# Nanobody variants against a metal-sulfur cluster assembly factor

The target is a metal-sulfur cluster assembly factor from Chloroflexota.

Target sequence: MVASKEDELMESLRSVIDPEIGLNVVELGLIRSTELDEENDTANITMILTTPFCPYGPQLIGQVREAGSQVMSGGVTVEIGTELWDPSMMEEGAGGDWGLF

Starting nanobody, numbered sequentially along the chain: QVQLQESGGGLVQAGGSLRLSCAASGTVDYILISGWYRQAPGKERELVAGISRGGRTGYADSVKGRFTISRDNAKNTVYLQMNSLKPEDTAVYYCAVKLLNLDGPPRLEPYWGQGTQVTVSS

The predicted pose of the binder on its target:
Amino acid sequence: MVASKEDELMESLRSVIDPEIGLNVVELGLIRSTELDEENDTANITMILTTPFCPYGPQLIGQVREAGSQVMSGGVTVEIGTELWDPSMMEEGAGGDWGLF
Amino acid sequence: QVQLQESGGGLVQAGGSLRLSCAASGTVDYILISGWYRQAPGKERELVAGISRGGRTGYADSVKGRFTISRDNAKNTVYLQMNSLKPEDTAVYYCAVKLLNLDGPPRLEPYWGQGTQVTVSS
């Protein structure tokens, strides 16, 4: 299967780790949408945080922007969504891969 | 808070089989990964097998093909089926989980069982 640009973007975002939980932002379900503009090679990423007042929020936003920009040569915009995070948003395989204790 | 109760250890001849069980009780809704570690005398504790909430499994190279980890979600119990046992499998086996604790800021917390002895005689 040929990977889409959106798939490539999501795989890059998996490099961004929530420092309190130790899982990546994609497996936690924190990336709520990616809207790509393929003509300009840009994306608008909407993300949330595990708590409304996460002290690592600015750091995580910066890391998402940087990881997204590695795929999108025109850069990315990162916005904070309004959804409250819930563990049901996590991918079904989340947490299986830590190498482990 | 989670409590882990291990069972199924014992003495077995080389080539034999044992099945370890680890029953979890308490606040078990968000166990993300369960696994088995072992520690032989004079050695460091090592990962033997793990299973994620979604069912993905992993094994140490030394036990691949001989050990199988599985889970019964209705009983909150994780199993380690150990076949073709060898004397080098002799160790205390520990059940471990990582739980997503939602009481306050979300965080992963490890919990360990007290261990069960497996002895494989030649």

All structures and outcomes here are computed predictions, not laboratory measurements.

## Ser52Val

For Ser52Val, the predicted change in binding is a decrease. The binder's Ser52, in CDR2, grazes target Gly96, but the valine variant cannot be placed reliably. A branched, nonpolar side chain may fit poorly beside this glycine-rich loop's exposed backbone. The starting design remains the incumbent.

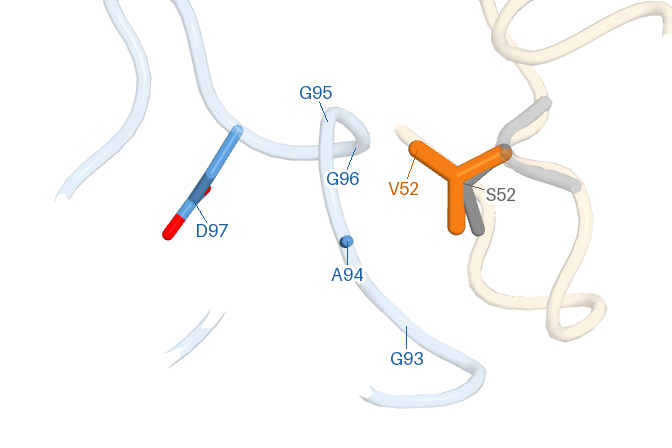
Ser52Val laid onto the earlier pose near target Gly95 and Gly96, with the old side chain gray, the new one orange and target residues blue. These views use one predicted model apiece and draw its polar contacts as dashes; some don't hold up in repeat predictions, and the text doesn't count them.

## Ile33Ala, Lys98Arg and Leu100Met

It seems from the prediction that this variant binds less strongly than the incumbent. Before the changes, Ile33 in CDR1 lies against target Gly96, Trp98 and Phe101. In CDR3, Lys98 shares those aromatic partners, and Leu100 meets target Ile21 and Pro87. The variant has no dependable placement and is dropped, with no single change identifiable as the cause.

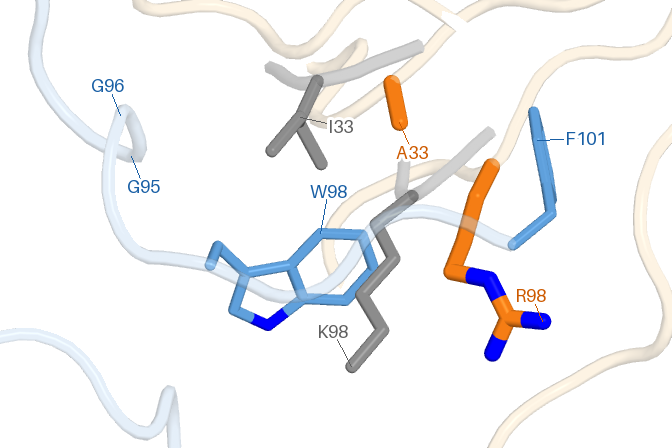
Ile33Ala and Lys98Arg near target Gly96, Trp98 and Phe101.

## Tyr30Phe, Ser34Tyr, Ser52Asp and Pro110Asp

The predicted effect of these changes is favorable for binding. In CDR1, Phe30 keeps tyrosine's contact with target Pro87, while Tyr34 just reaches target Trp98, where serine had no steady partner. Asp52 brushes target Glu92, Gly93 and Phe101 instead of Gly96, and the neighboring binder residue Arg53 settles against Glu92. Position 110 in CDR3 makes no lasting contact either way. The credit cannot be divided, and all four changes enter the incumbent.

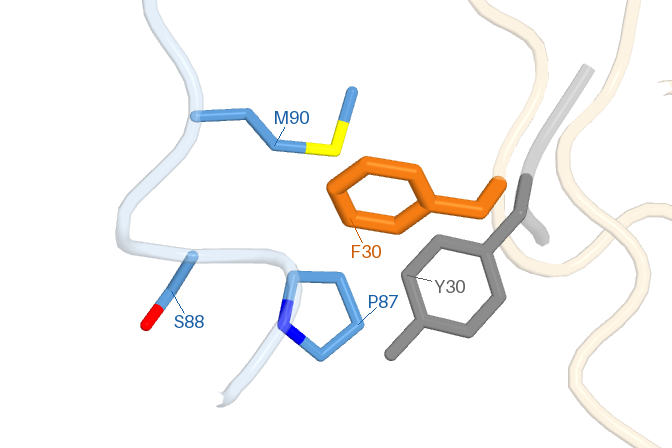
Tyr30Phe beside target Pro87, Ser88 and Met90.

## Ile33Ala

By the prediction, Ile33Ala probably makes a better binder. Alanine keeps isoleucine's contacts with target Gly96 and Trp98 but gives up Gly95. Around it, the binder's Leu32 moves from target Met90 to Gly95, Lys98 reaches target Gly96, and Tyr34 gains a hydrogen bond involving the backbone with target Trp98.

The smaller side chain plausibly lets the target's loop sit closer. Ala33 is kept. It also belonged to an earlier losing combination, so a group's result need not describe each member.

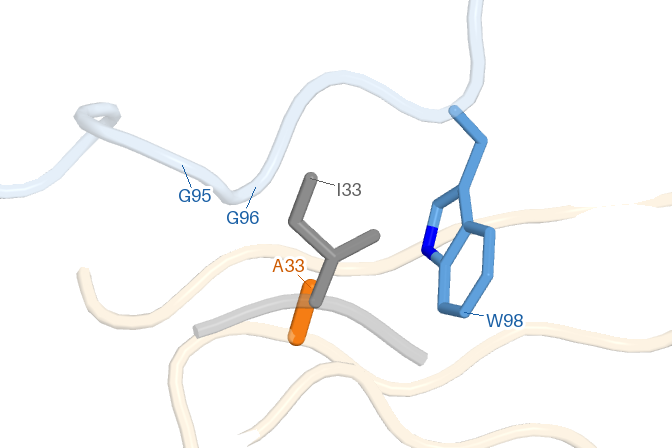
Ile33Ala beside target Gly95, Gly96 and Trp98.

## Asp52Ser, Ala96Trp and Leu102Lys

I'd call this variant a heavy loser for predicted binding. Lys102 in CDR3 keeps leucine's contact with target Pro87 and adds a salt bridge to Asp86. Ser52, like aspartate, makes only glancing contacts, and the bulky tryptophan at binder position 96 meets target Trp98 as alanine did.

Meanwhile, the binder's Leu32 returns from target Gly95 to Met90, Ala33 loses target Gly96, and Tyr34 loses its hydrogen bond. This rearrangement may outweigh the salt bridge and a new backbone bond between binder Gly54 and target Glu92. The incumbent stays.

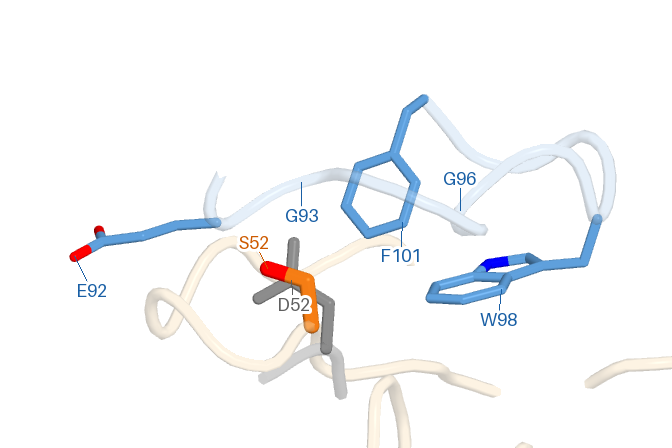
Asp52Ser near target Glu92, Gly93, Trp98 and Phe101.

## Leu32Phe, Tyr34Gly and Leu100Met

Against the incumbent, this variant likely loses by a wide margin on predicted binding. The changes replace binder residues that touch target Gly95 (Leu32), bond to Trp98 (Tyr34) and touch Pro87 (Leu100). No trustworthy complex emerges. Added bulk at 32 or added flexibility at 34 could unsettle CDR1, but neither is isolated. None is kept.

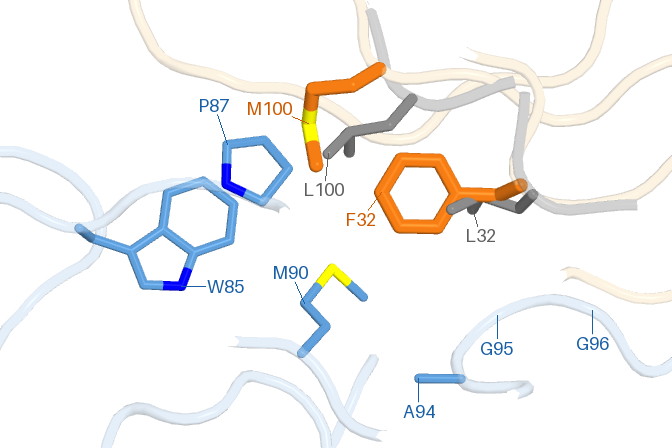
Leu32Phe and Leu100Met near target Trp85, Pro87, Met90 and Gly95.

## Gly58Pro

For Gly58Pro, the predicted change in binding is an increase. Gly58 in CDR2 only skims target Leu100 and Phe101. Proline rests against Phe101, and the binder's Lys98 gains contact with target Asp97. Proline offers a nonpolar ring and restricts the backbone, and either property could help. Pro58 joins the incumbent.

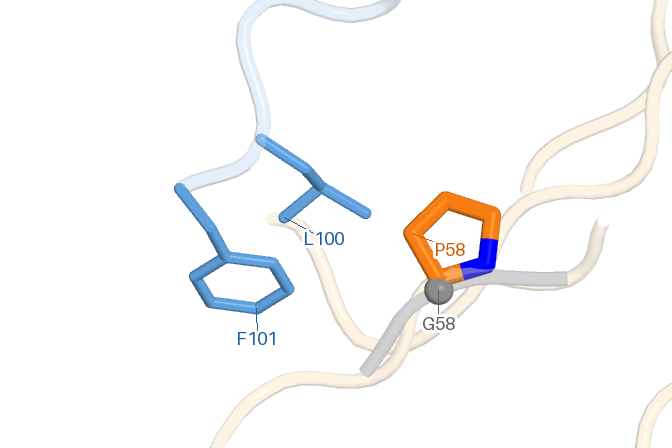
Gly58Pro beside target Leu100 and Phe101.

## Phe30Ser

The Phe30Ser variant appears in the prediction to bind far less strongly than the incumbent. Phenylalanine lies against Pro87 in a target helix, whereas serine finds no steady partner. The binder's Arg53 also loses its contact with target Glu92 and its hydrogen bonds to the backbone of Met90 and Glu91. Aromatic rings stack well against proline, and this one probably helps position CDR2 too. Phe30 stays.

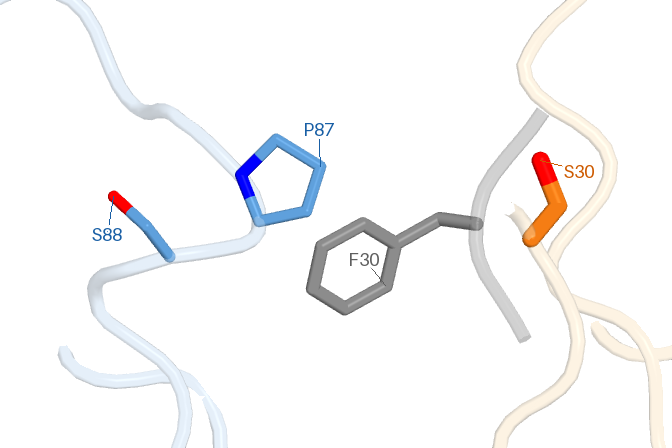
Phe30Ser beside target Pro87 and Ser88.

## Lys98Arg, Leu100Met and Asp110Thr

The computed effect of this set is favorable for binding. The binder's Lys98 lay along target Gly96, Asp97 and Trp98. Arginine instead meets Gly95 and hydrogen-bonds to its backbone. Met100 trades leucine's contact with target Pro87 for Ile21, Trp85 and Met90, a nonpolar patch that should suit a long, flexible side chain. Position 110 still has no steady partner.

The binder's Phe30 gains target Ser88, while Leu32, Ala33 and Pro106 lose target Gly95, Gly96 and Ile21 respectively. All three changes are kept, though none is tested alone. Arg98 and Met100 appeared in an earlier losing variant, so their surroundings probably matter.

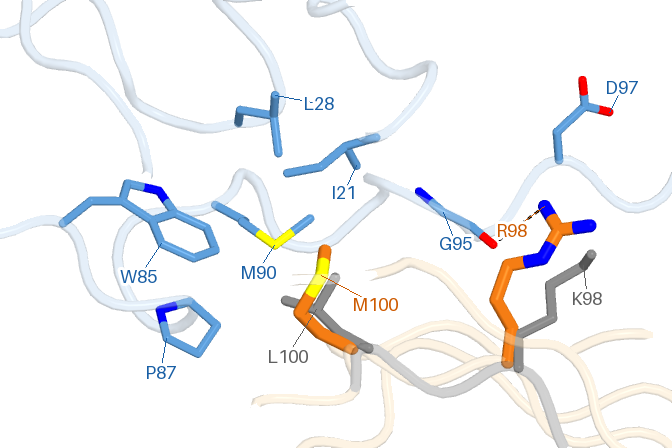
Lys98Arg and Leu100Met near target Ile21, Trp85, Met90 and Gly95.

## Leu108Met

Leu108Met is probably a neutral change for predicted binding. Both side chains at this CDR3 position rest against target Leu23, suggesting that the contact accepts either similarly sized nonpolar residue. The incumbent keeps Leu108.

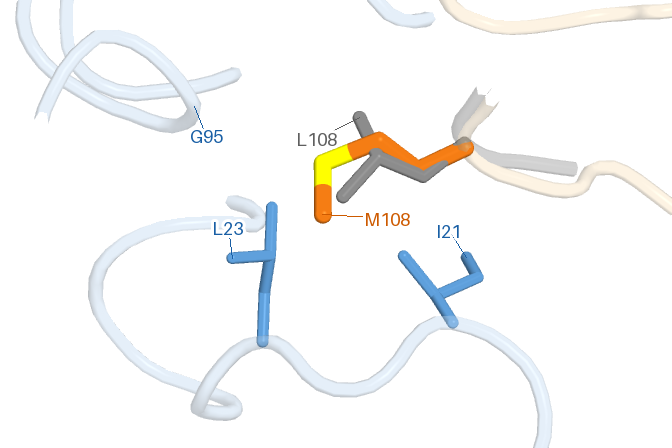
Leu108Met near target Ile21 and Leu23.

## Phe30Trp, Tyr34Ser, Asp52Asn and Leu102Arg

I'd call this combination a loser for predicted binding. Trp30 preserves the contacts with target Pro87 and Ser88, and Ser34 grazes target Trp98 as tyrosine did. Asn52 loosens aspartate's contact with target Gly93. Arg102 stays on target Pro87 and adds a salt bridge to Asp86.

Despite new nonpolar contacts elsewhere, the binder's Arg53 loses its backbone-to-backbone bond with target Glu92, which may contribute to the decline. Again, a salt bridge from position 102 does not rescue the variant, and the incumbent stands.

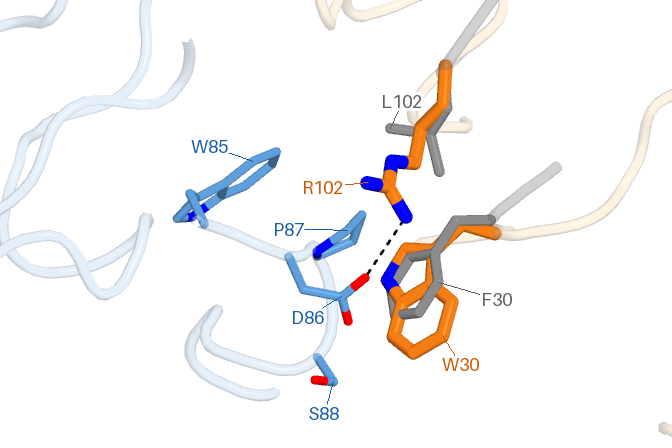
Phe30Trp and Leu102Arg near target Asp86, Pro87 and Ser88.

## Leu32Phe, Gly54Leu, Leu102Ile and Pro105Thr

Against the incumbent, this set likely loses badly on predicted binding. Beforehand, binder Leu32 and Leu102 lie against target Met90 and Pro87, while Gly54 and Pro105 lightly touch target Glu92 and Thr51. The variant's placement is too uncertain for contacts to explain the result. Phe32 now features in two such cases, which is suggestive but not decisive. The set is dropped.

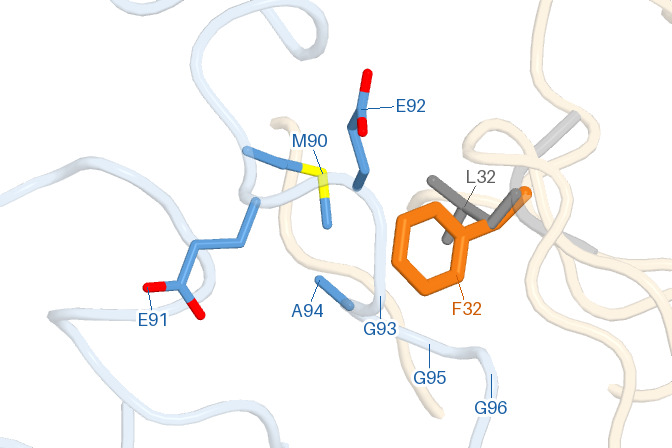
Leu32Phe laid onto the earlier pose beside the target stretch from Met90 to Gly96.

## Gly54Ile

For Gly54Ile, the predicted change in binding is a large decrease. Isoleucine presses against target Glu92, which glycine only brushed. However, the adjacent binder residue Arg53 loses its hydrogen bonds to the backbone of target Met90, Glu91 and Glu92. Glycine's small size or conformational freedom probably allows CDR2 to make those bonds, and the added contact is a poor exchange. Gly54 stays.

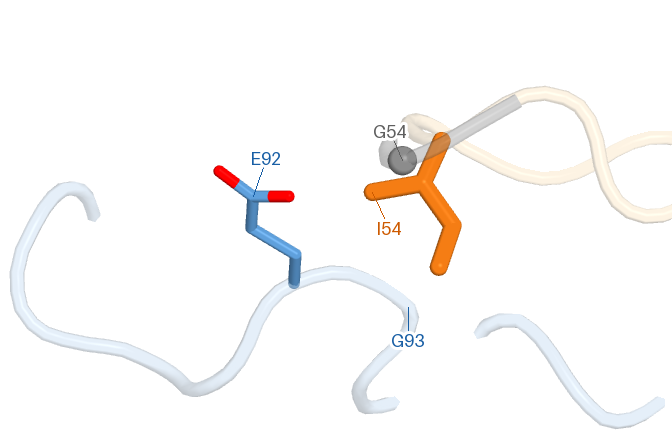
Gly54Ile beside target Glu92 and Gly93.

## Phe30Leu, Tyr34Phe, Ile51Met and Pro58Leu

The prediction suggests that this variant binds far less strongly than the incumbent. Leu30 keeps target Pro87 but loses Ser88, and Phe34 loses tyrosine's faint contact with target Trp98. In CDR2, Met51 grazes that tryptophan and Leu58 rests on it, whereas the incumbent's Ile51 and Pro58 have no steady partners at this stage.

The binder's Arg53 loses its bonds to target Glu91 and Glu92. This echoes Phe30Ser, though any of the changes could contribute. None is kept.

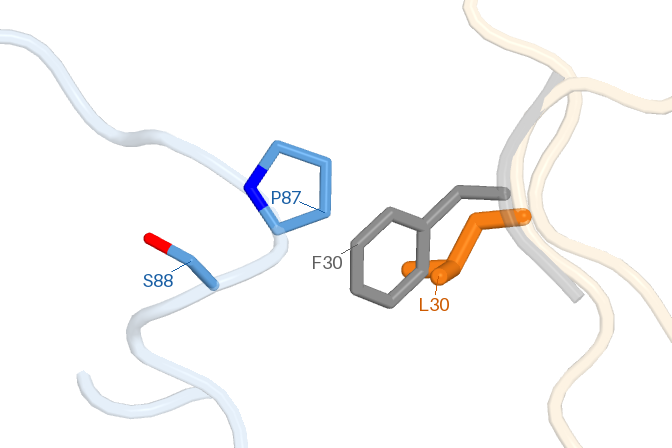
Phe30Leu beside target Pro87 and Ser88.

## Leu32Lys, Arg53Lys and Leu102Phe

The modelled effect of these changes is strongly unfavorable for binding, and no reliable complex is obtained. Lys32 puts a charge where leucine met target Met90, and Phe102 enlarges the residue facing target Pro87. Lys53 retains arginine's charge but lacks its branched guanidinium group, which may be needed to bond with the backbone of target Met90 and Glu91. These possibilities cannot be separated, and the incumbent stays.

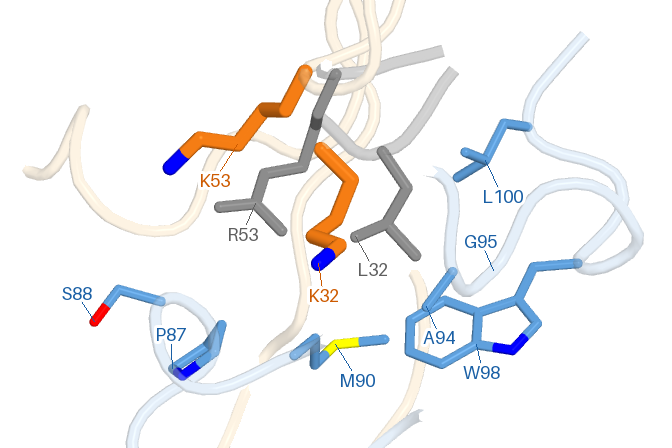
Leu32Lys and Arg53Lys near target Pro87, Ser88 and Met90.

## Phe30Val, Gly50Val and Arg56Gln

By the prediction, this variant is probably a worse binder. Val30 holds target Pro87 but not Ser88. In CDR2, Val50 touches target Trp98 more fully than glycine did, while Gln56 loses arginine's light contacts with target Glu92 and Gly93. The binder's Arg53 loses its bond to target Glu91, once more alongside a smaller residue at position 30. The changes are dropped.

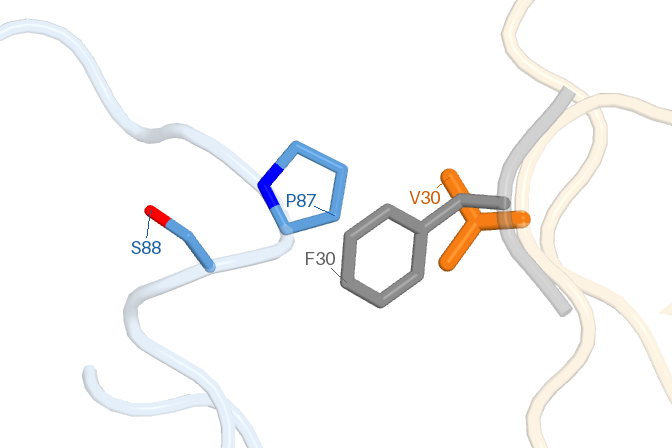
Phe30Val beside target Pro87 and Ser88.

## Gly50Asp

I'd call Gly50Asp a loser for predicted binding. Aspartate, like glycine, only skims target Trp98, and the binder's Arg98 loses its hydrogen bond to target Gly95. A carboxylate beside the tryptophan ring may displace the target's loop. Valine here also belonged to a losing variant, so limited room is another possible explanation. Gly50 stays.

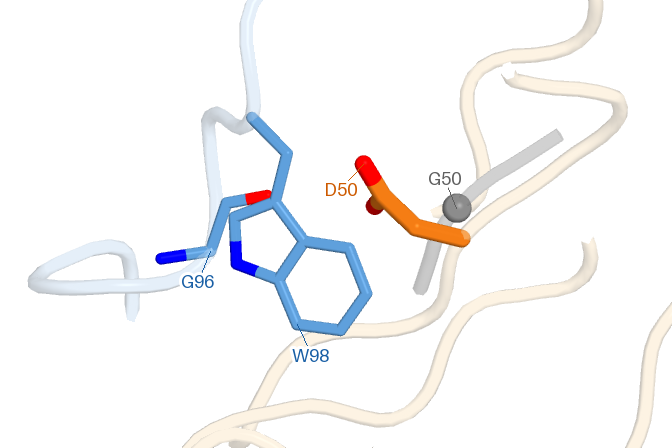
Gly50Asp near target Gly96 and Trp98.

## The resulting design

The best design is the incumbent established by Lys98Arg, Leu100Met and Asp110Thr. Relative to the start, it carries Tyr30Phe, Ile33Ala, Ser34Tyr, Ser52Asp, Gly58Pro, Lys98Arg, Leu100Met and Pro110Thr. Its predicted binding is far better, and its interface is modelled with confidence.

Final sequence: QVQLQESGGGLVQAGGSLRLSCAASGTVDFILAYGWYRQAPGKERELVAGIDRGGRTPYADSVKGRFTISRDNAKNTVYLQMNSLKPEDTAVYYCAVRLMNLDGPPRLETYWGQGTQVTVSS

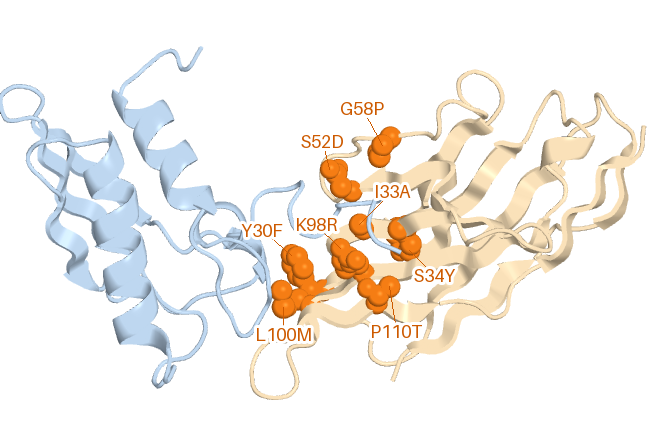
The whole final complex, with the target pale blue, the binder pale orange and side chains that differ from the start as orange spheres.

## What this target wants

The predictions favor nonpolar cover for the target's hydrophobic surface. The binder's Phe30 lies over target Pro87 and Ser88, with Leu102 also on Pro87 and Leu32 on Met90. Met100 reaches target Ile21, Trp85 and Met90, and Pro106 meets Thr51 and Trp85. Either leucine or methionine at binder position 108 serves for target Leu23.

Along the target's glycine-rich loop, the predictions favor hydrogen bonds to the backbone. The binder's Arg53 bonds to target Met90, Glu91 and Glu92, Arg98 to target Gly95, and framework Tyr37 to target Trp98. Binder Ala33 and Leu47 flank that tryptophan, and Asp52 meets target Gly93. Small residues are favored at binder positions 33, 50 and 54. Proline is favored over glycine at 58, although its direct contact does not persist.

The clearest changes to avoid are serine at binder position 30, isoleucine at 54, aspartate at 50 and valine at 52. Replacing Leu32 or Arg53 also looks risky, on evidence from combined changes only. Added contacts, even salt bridges to target Asp86, bring no predicted gain in the variants that lose hydrogen bonds to the target's loop.